# Fitting an antibody around Glu32 of a Vampirovibrio acylphosphatase

A glutamate projects from a helix of the Vampirovibrio acylphosphatase into the seam between the two chains of an antibody Fv, where both can reach it. All the structures and outcomes described here are computed predictions, and none comes from an experiment.

Target sequence: MSSKNATDMLVAKRIIVSGKVQGVGFRYGLAEVARGLHIWGWCRNVPDGTVEAFLQGEAGRMAQVLEWIRQGPPGARVQQVRIEDQAVLEPMLEETIQVFEIRR

Starting Fv: VH: EVQLQQSGTVLARPGASVKMSCEASGYTFNEDFAHWLKKRPGQGLEWIGTIAENGTYISYNQRFKGKAKLTAVTSTSTAYMELSSLTNEDSAVYYCTRLEFTDGDDEIVTYWGQGTTLTVSS VL: DIQMTQTTSSLSASLGDRVTISCRASQDISNLLTWYQQKPDGTVKLLIYYTSTLKSGVPSRFSGSGSGTDYSLTISNLEQEDVANYFCQQDVYGPRTFGGGTKLEIK

Predicted complex (target, then binder):
């Protein structure tokens, strides 16, 4: 069967992105990429100038989101990406919507 | 002021391919994705796919994989969509759209091209 | 795919009226709903995002409400320039999807 097989392992990551990463559309670009790859979680601007994110989803798609994060949008200058593995949060079946949120 | 200028009306025969364009101008924003939408008469809009201007990200609606191919040229701020193996069901108006984000507030600014009309007839 | 349904395809009202346009999602979309206005000349404007947040410059006679699967757009004190097609959009899962639209006409 094609890409519809659900045997791929879920992973979760907490991410801190440093550099010129606020005010450049980083959170919205991340949301676009994450939603398109079916990675859910959230991201936010931190008062210290970093962007923090929690990402959860299929490991191969996670790798693609992380590659985008290392580059960032055209106006960003990503200097460091700190990645911490997290325990996978299991959504409730049928009544849980899997979304990626931009938090303030 | 941002403007999205789409290429002109296309008349095509079944089985042909067409490549249409969407050029952004008046834009100094450093992050952007181009979205492509299909509008048939009497029906709602369908999302075709999304491409990052620098070519680092492409996502397709599954229904349009193999039908649509998205590309972009960063130096001219132009997004392209090629539709292949045309049938009369491909006759529609095609829009490109672009969202501008401001991280300092929650405002989302939406820009729409004027649309490209494609007519496929035998 | 999440289906967005606007059961009223056209709606006729008088100047000064208050009208409500409904949009229903096939599953919970967590208030991630956007309303657009398409004018007769074909131009499209975003009116409301996140269910109830008015885009800057949109007249306050427009409002949005709803949650879960049921959402609505309300236009108070209807004006001639409000003649348009109004459609909703979700961007939660998979392909973003749109309602079929509701054409608003003035009698």
């Amino acid at each position: 069967m094609s890409s519809k097989n659900a045997t791929d392992m879920l992973v979760a990551k907490r991410i801190i992105v440093s550099g010129k990463v606020q005010g450049v559309g980083f959170r919205y670009g991340l949301a676009e990429v994450a939603r398109g790859l079916h990675i859910w979680g959230w991201c936010r601007n931190v008062p210290d100038g970093t962007v923090e994110a929690f990402l959860q989803g299929e490991a191969g798609r996670m790798a693609q989101v992380l590659e985008w994060i290392r580059q960032g949008p055209p106006g960003a200058r990503v200097q460091q990406v700190r990645i911490e593995d997290q325990a996978v949060l299991e959504p409730m079946l049928e009544e849980t919507i899997q979304v990626f949120e931009i938090r303030r | 002021e941002v403007q999205l200028q789409q290429s002109g009306t296309v008349l095509a025969r079944p089985g042909a391919s067409v490549k249409m364009s969407c050029e952004a101008s008046g834009y100094t924003f450093n992050e952007d994705f181009a979205h492509w939408l299909k509008k048939r008469p009497g029906q709602g809009l369908e999302w075709i796919g999304t491409i990052a201007e620098n070519g680092t990200y492409i996502s397709y609606n599954q229904r349009f994989k193999g039908k649509a191919k998205l590309t972009a040229v960063t130096s001219t701020s132009t997004a392209y969509m090629e539709l292949s193996s045309l049938t009369n069901e491909d006759s529609a108006v095609y829009y490109c759209t672009r969202l501008e984000f401001t991280d300092g507030d929650d405002e989302i600014v939406t820009y729409w091209g004027q649309g490209t009309t494609l007519t496929v007839s035998s | 795919d999440i289906q967005m349904t606007q059961t009223t395809s056209s709606l006729s009202a008088s100047l000064g009226d208050r009208v409500t346009i409904s949009c229903r999602a096939s599953q919970d979309i967590s208030n991630l709903l956007t309303w657009y206005q398409q004018k007769p000349d074909g131009t499209v404007k975003l009116l409301i995002y996140y269910t109830s947040t008015l885009k800057s410059g949109v007249p306050s006679r427009f409002s949005g409400s709803g949650s879960g699967t049921d959402y609505s757009l309300t236009i108070s004190n209807l004006e001639q320039e409000d003649v348009a097609n109004y459609f909703c959009q979700q961007d939660v899962y998979g392909p973003r999807t749109f309602g079929g639209g509701t054409k608003l006409e003035i009698k």

HC and LC mark the antibody's heavy and light chains, and residues without either label belong to the target. Numbering runs sequentially along each chain, following no antibody scheme. Each mutant is made from, and compared with, the template, meaning the best design so far.

The glutamate is Glu32, which starts out in a salt bridge with LC Arg96. Its helix also presents Arg27, Tyr28, Gly29, Val33, Arg35 and Gly36, with loops around Val24 and Val99 nearby.

## The helix face and its flanks

HC F33D puts an aspartate in CDR-H1, replacing a phenylalanine that lies against Gly29, Glu32 and Val33. The substitution is predicted to impair binding. The mutant has no reliable modelled placement, but a likely reason is that it loses a broad nonpolar surface and brings a negative charge near Glu32.

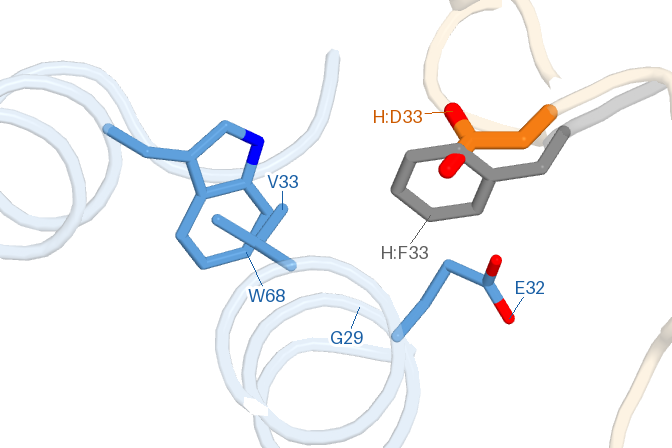
HC F33D, overlaid on the template's pose near Gly29, Glu32, Val33 and Trp68, with the old side chain gray, the new one orange and target residues blue. These views use one predicted model apiece and draw its polar contacts as dashes; the text follows the consensus of the predictions, so the two can differ.

HC T102G removes a CDR-H3 side chain that only grazes Tyr28. Predicted affinity is about the same, and the template stays. The glycine brushes Gly23, while LC Tyr93 loses its hydrogen bond to the Gln98 backbone. The threonine seems to contribute little.

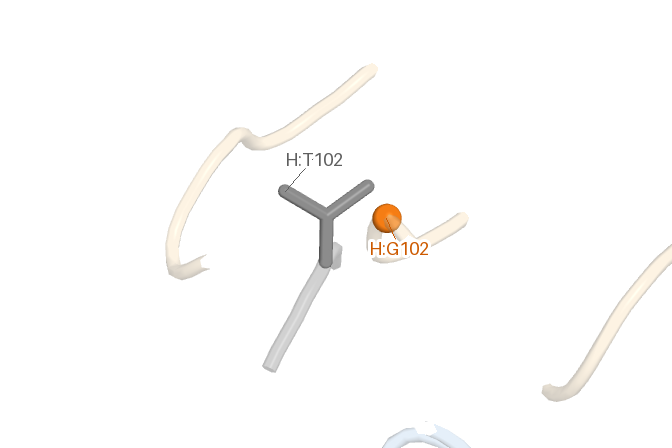
HC T102G, with no target residue near enough to be drawn.

The next mutant pairs HC F29Y with LC S30L. HC Phe29 has no steady contact with the target, and LC Ser30 just reaches Ile97. Together the substitutions are expected to hurt. No dependable structure emerges, and the blame cannot be divided between the added hydroxyl and the bulkier leucine.

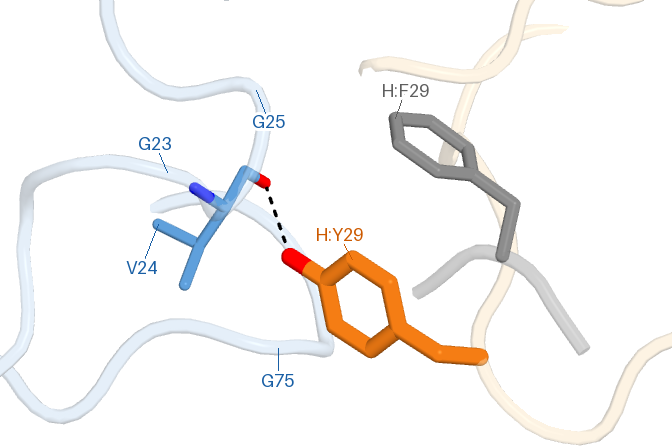
HC F29Y near Gly23, Val24, Gly25 and Gly75.

## CDR-H2 and CDR-H3 along the helix

HC Y57W enlarges a CDR-H2 ring that rests on Val33 and Leu37. Predicted affinity is lower. The mutant's position on the target is uncertain, though the indole may be too large for this small hydrophobic patch.

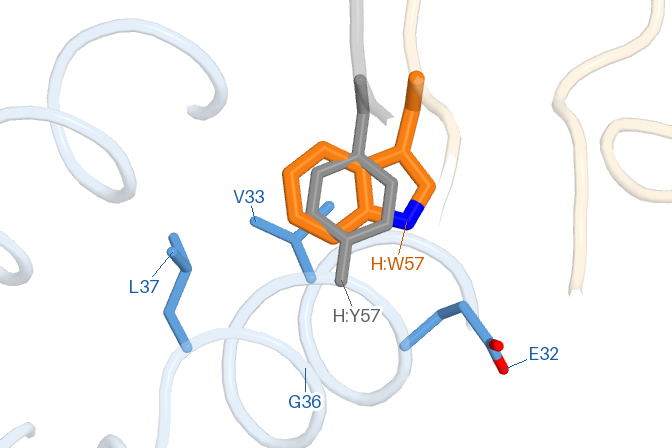
HC Y57W beside Glu32, Val33, Gly36 and Leu37.

HC Thr50 sits against Glu32, and HC T50H replaces it with an imidazole ring. This is expected to hurt. Without a trustworthy model of the complex, crowding around the glutamate is only a plausible explanation.

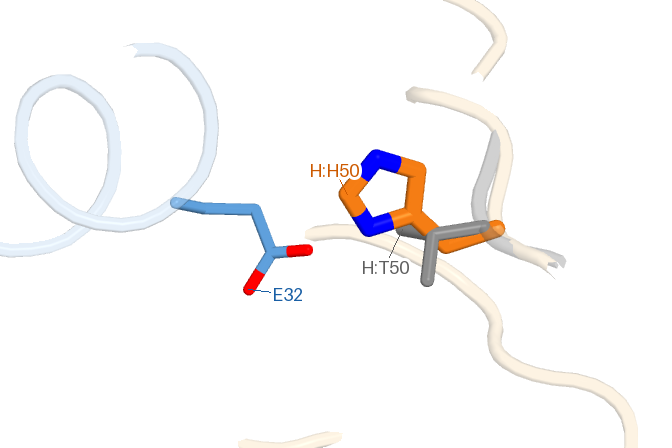
HC T50H next to Glu32, overlaid on the template's pose.

HC D103Y replaces a well-connected CDR-H3 residue. The aspartate touches Gly23, hydrogen-bonds to its backbone, and holds Arg27 through both a salt bridge and a backbone hydrogen bond. The change is predicted to impair binding. The new contacts are unresolved, but a neutral tyrosine cannot keep the charge pair, which probably matters.

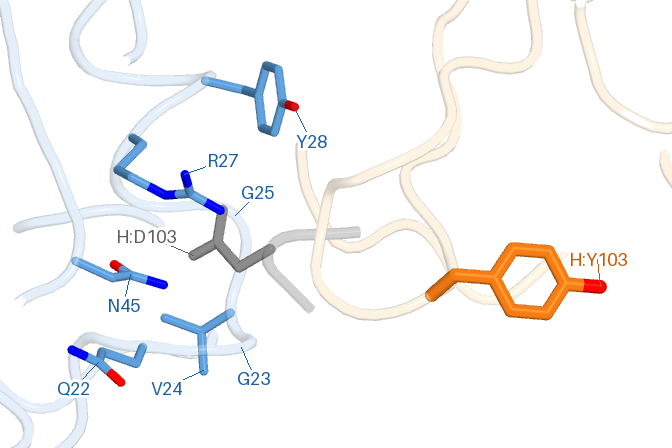
HC D103Y, overlaid on the template's pose among residues including Gly23, Arg27 and Tyr28.

One position along, HC G104F adds a large ring where glycine lightly touches Arg27. Predicted affinity falls, and the Fv finds no convincing placement. The loop may need glycine's backbone freedom, or it may lack room for a side chain.

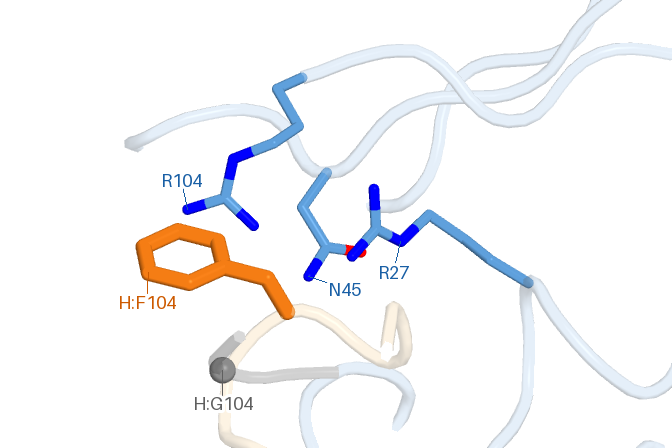
HC G104F with Arg27, Asn45 and Arg104.

HC Y57D returns to the tyrosine on Val33 and Leu37, this time with a short acid. The substitution is expected to hurt. No clear arrangement is predicted, but a carboxylate is a poor partner for nonpolar side chains and could also repel Glu32.

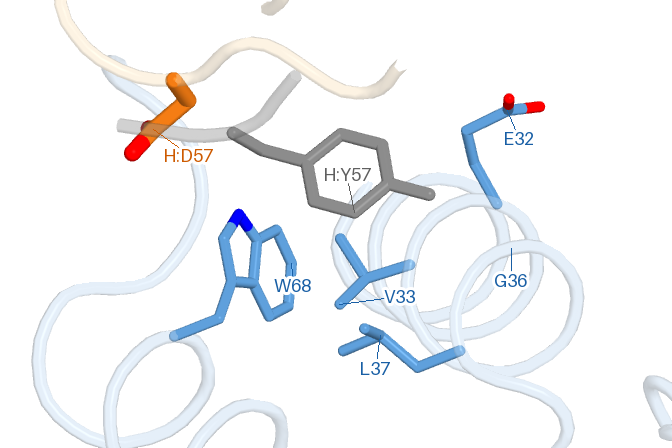
HC Y57D, overlaid on the template's pose near Glu32, Val33 and Leu37.

HC T50A trims the threonine lying against Glu32 to a methyl group. This is predicted to impair binding, and the complex is again poorly defined. Since both a larger and a smaller residue fare worse, threonine may be close to the size this space accepts.

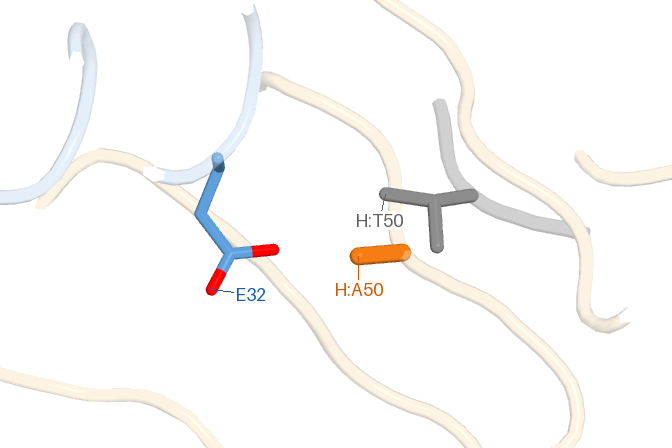
HC T50A beside Glu32.

## The light chain side and the rim

LC G94H gives CDR-L3 a side chain where glycine makes only glancing contact with His38. Predicted affinity is higher, and this mutant becomes the template. The histidine lies against Arg35 and Gly36, probably covering helix surface that glycine leaves open. That appears to outweigh three losses: HC Asp106 packing against Arg104, LC Leu32 against Val99, and the hydrogen bond from LC Tyr93 to the Gln98 backbone.

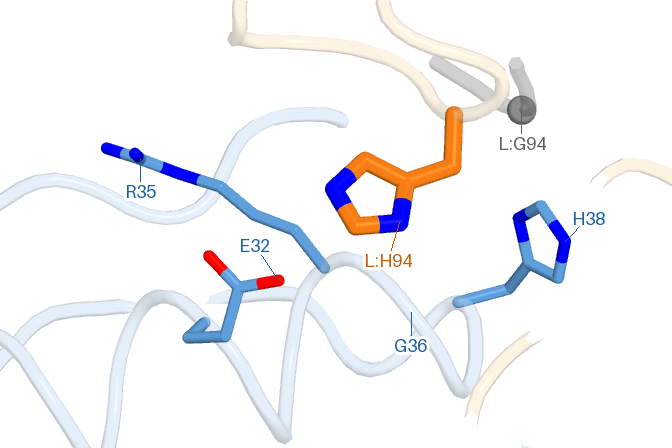
LC G94H with Glu32, Arg35, Gly36 and His38.

In this template LC Leu32 only skims Arg35 and Phe100. LC L32Y makes it aromatic, and predicted affinity is essentially unchanged, so leucine stays. The tyrosine reaches Glu101, a reminder that a new contact need not bring a net gain.

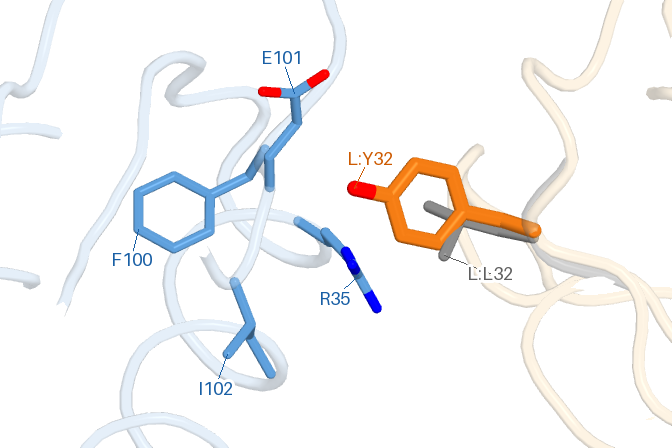
LC L32Y near Arg35, Phe100, Glu101 and Ile102.

HC D32A and LC D91P remove two acids at once. HC Asp32 leans on Pro74, while LC Asp91 sits near the like charge of Glu32. The pair is expected to hurt. The alanine has no steady contact and the proline scarcely meets Arg35; HC Asn54 picks up Pro74, but HC Phe33 loses Val33. Lost packing or a proline-constrained loop may outweigh any relief of repulsion, though neither substitution is tested alone.

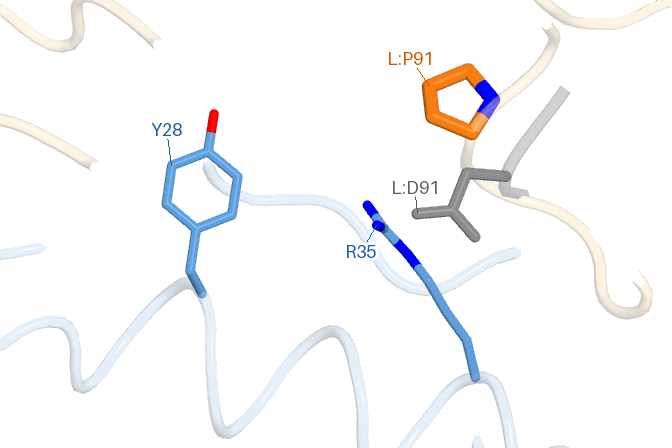
LC D91P with Tyr28 and Arg35.

HC T56S takes a methyl group from a residue at the fringe of Trp68 and Gln71. It is expected to make little difference and is not kept. Serine makes the same faint contacts, suggesting that the methyl does little work.

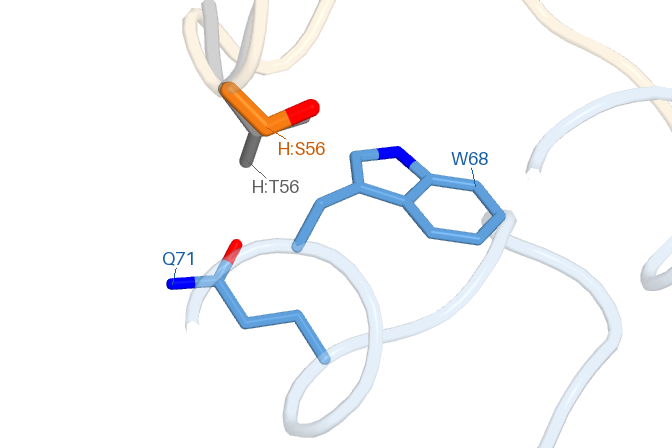
HC T56S near Trp68 and Gln71.

## Around Glu32 and Val33

LC R96Y exchanges the arginine in the salt bridge with Glu32 for a neutral tyrosine. The substitution is predicted to improve binding and joins the template. Tyrosine hydrogen-bonds to Glu32 and fits against both Glu32 and Arg35. Elsewhere, LC Ser30 and LC Leu32 settle on Val99, LC Tyr93 meets Arg35, and the charge of LC Asp91 is no longer close to Glu32.

The likely lesson is to judge a salt bridge with its neighbors. Arginine complements Glu32 but may bring positive charge near Arg35, whereas tyrosine can suit both.

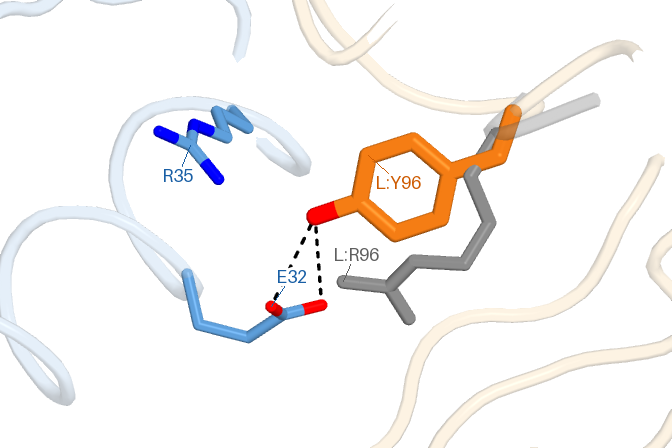
LC R96Y with Glu32 and Arg35.

HC F33T places a small, uncharged residue where the ring now covers Gly29 and Glu32. Predicted affinity is far lower, with no credible placement for the Fv. Because threonine and aspartate both fare worse, loss of the ring is the likely common cause. Gly29 has no side chain, leaving a flat spot on the helix that an aromatic group can cover.

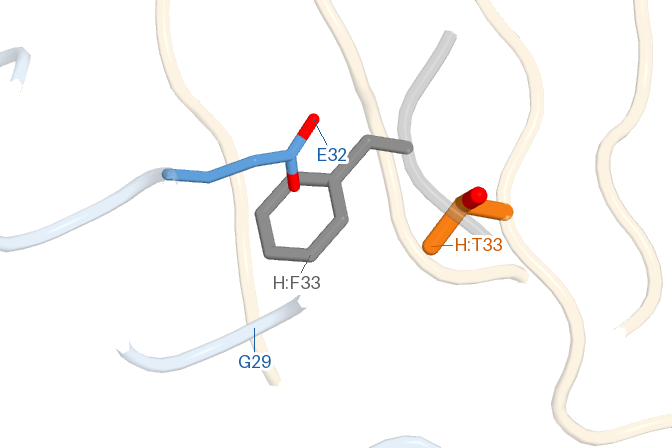
HC F33T beside Gly29 and Glu32.

HC A52S and HC Y57F come together in CDR-H2. HC Ala52 has no steady target contact, while HC Tyr57 now touches Glu32 and Val33 and hydrogen-bonds to the Glu32 backbone. The combination is expected to help, and both substitutions are carried forward. The serine likewise makes no steady contact, and the phenylalanine keeps only Val33. These contacts do not explain the gain, and neither substitution can take the credit alone.

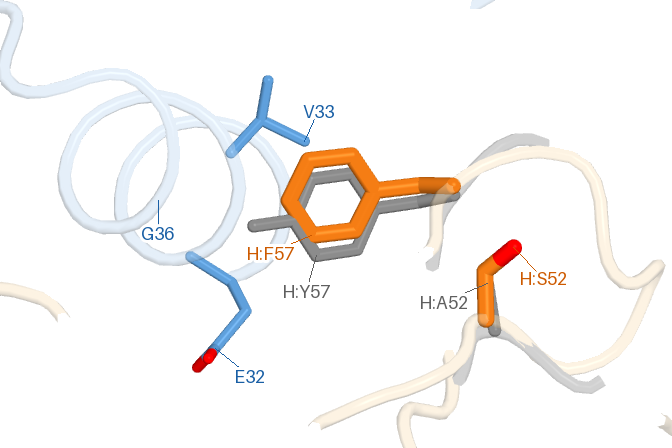
HC Y57F and HC A52S with Glu32, Val33 and Gly36.

## CDR-H3 between two arginines

HC G104L and HC D106G alter the glycine that grazes Arg27 and the aspartate that, in this template, rests on Arg104 and forms a salt bridge with it. The pair is predicted to impair binding severely. The bound geometry is uncertain; a less flexible position at HC Leu104 and the missing charge pair could both contribute.

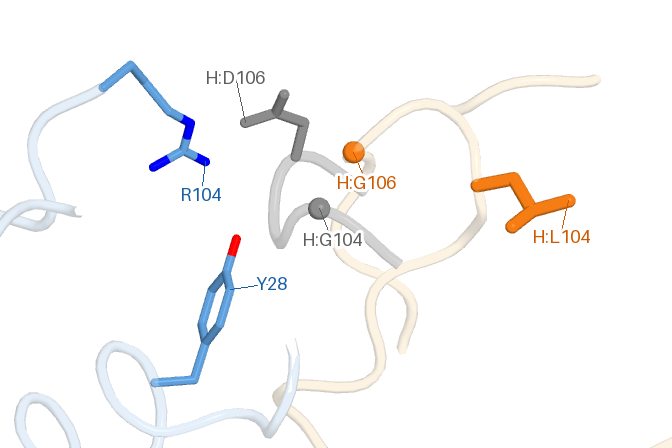
HC D106G and HC G104L, overlaid on the template's pose near Tyr28 and Arg104.

## The interface as a whole

The best design carries LC G94H, LC R96Y, HC A52S and HC Y57F. Its predicted affinity is far higher than that of the starting Fv, although the modelled interface is only moderately certain.

Final Fv: VH: EVQLQQSGTVLARPGASVKMSCEASGYTFNEDFAHWLKKRPGQGLEWIGTISENGTFISYNQRFKGKAKLTAVTSTSTAYMELSSLTNEDSAVYYCTRLEFTDGDDEIVTYWGQGTTLTVSS VL: DIQMTQTTSSLSASLGDRVTISCRASQDISNLLTWYQQKPDGTVKLLIYYTSTLKSGVPSRFSGSGSGTDYSLTISNLEQEDVANYFCQQDVYHPYTFGGGTKLEIK

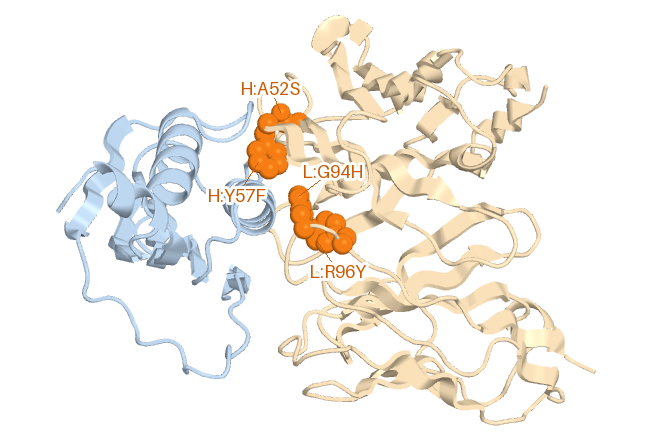
The final complex, with the target pale blue, the Fv pale orange and the side chains that differ from the start as orange spheres.

The predictions favor surrounding Glu32 and Arg35 with rings that can also hydrogen-bond. In the final model, LC His94 and LC Tyr96 each lie against both residues and hydrogen-bond to the glutamate. From the other side, the helix appears to want an aromatic HC Phe33 over Gly29, a compact HC Thr50 beside Glu32, and a single ring such as HC Phe57 on Val33.

In CDR-H3, the predictions favor keeping HC Gly104 and the acids around it. HC Asp106 pairs with Arg104, while Arg27 pairs with HC Asp103 at the start and HC Asp105 at the end. The substitutions tried at HC Thr56, HC Thr102 and LC Leu32 matter little. The changes to avoid are small or acidic replacements for the heavy chain rings on the helix, tryptophan against Val33, resizing HC Thr50, and bulky side chains at HC Asp103 or HC Gly104.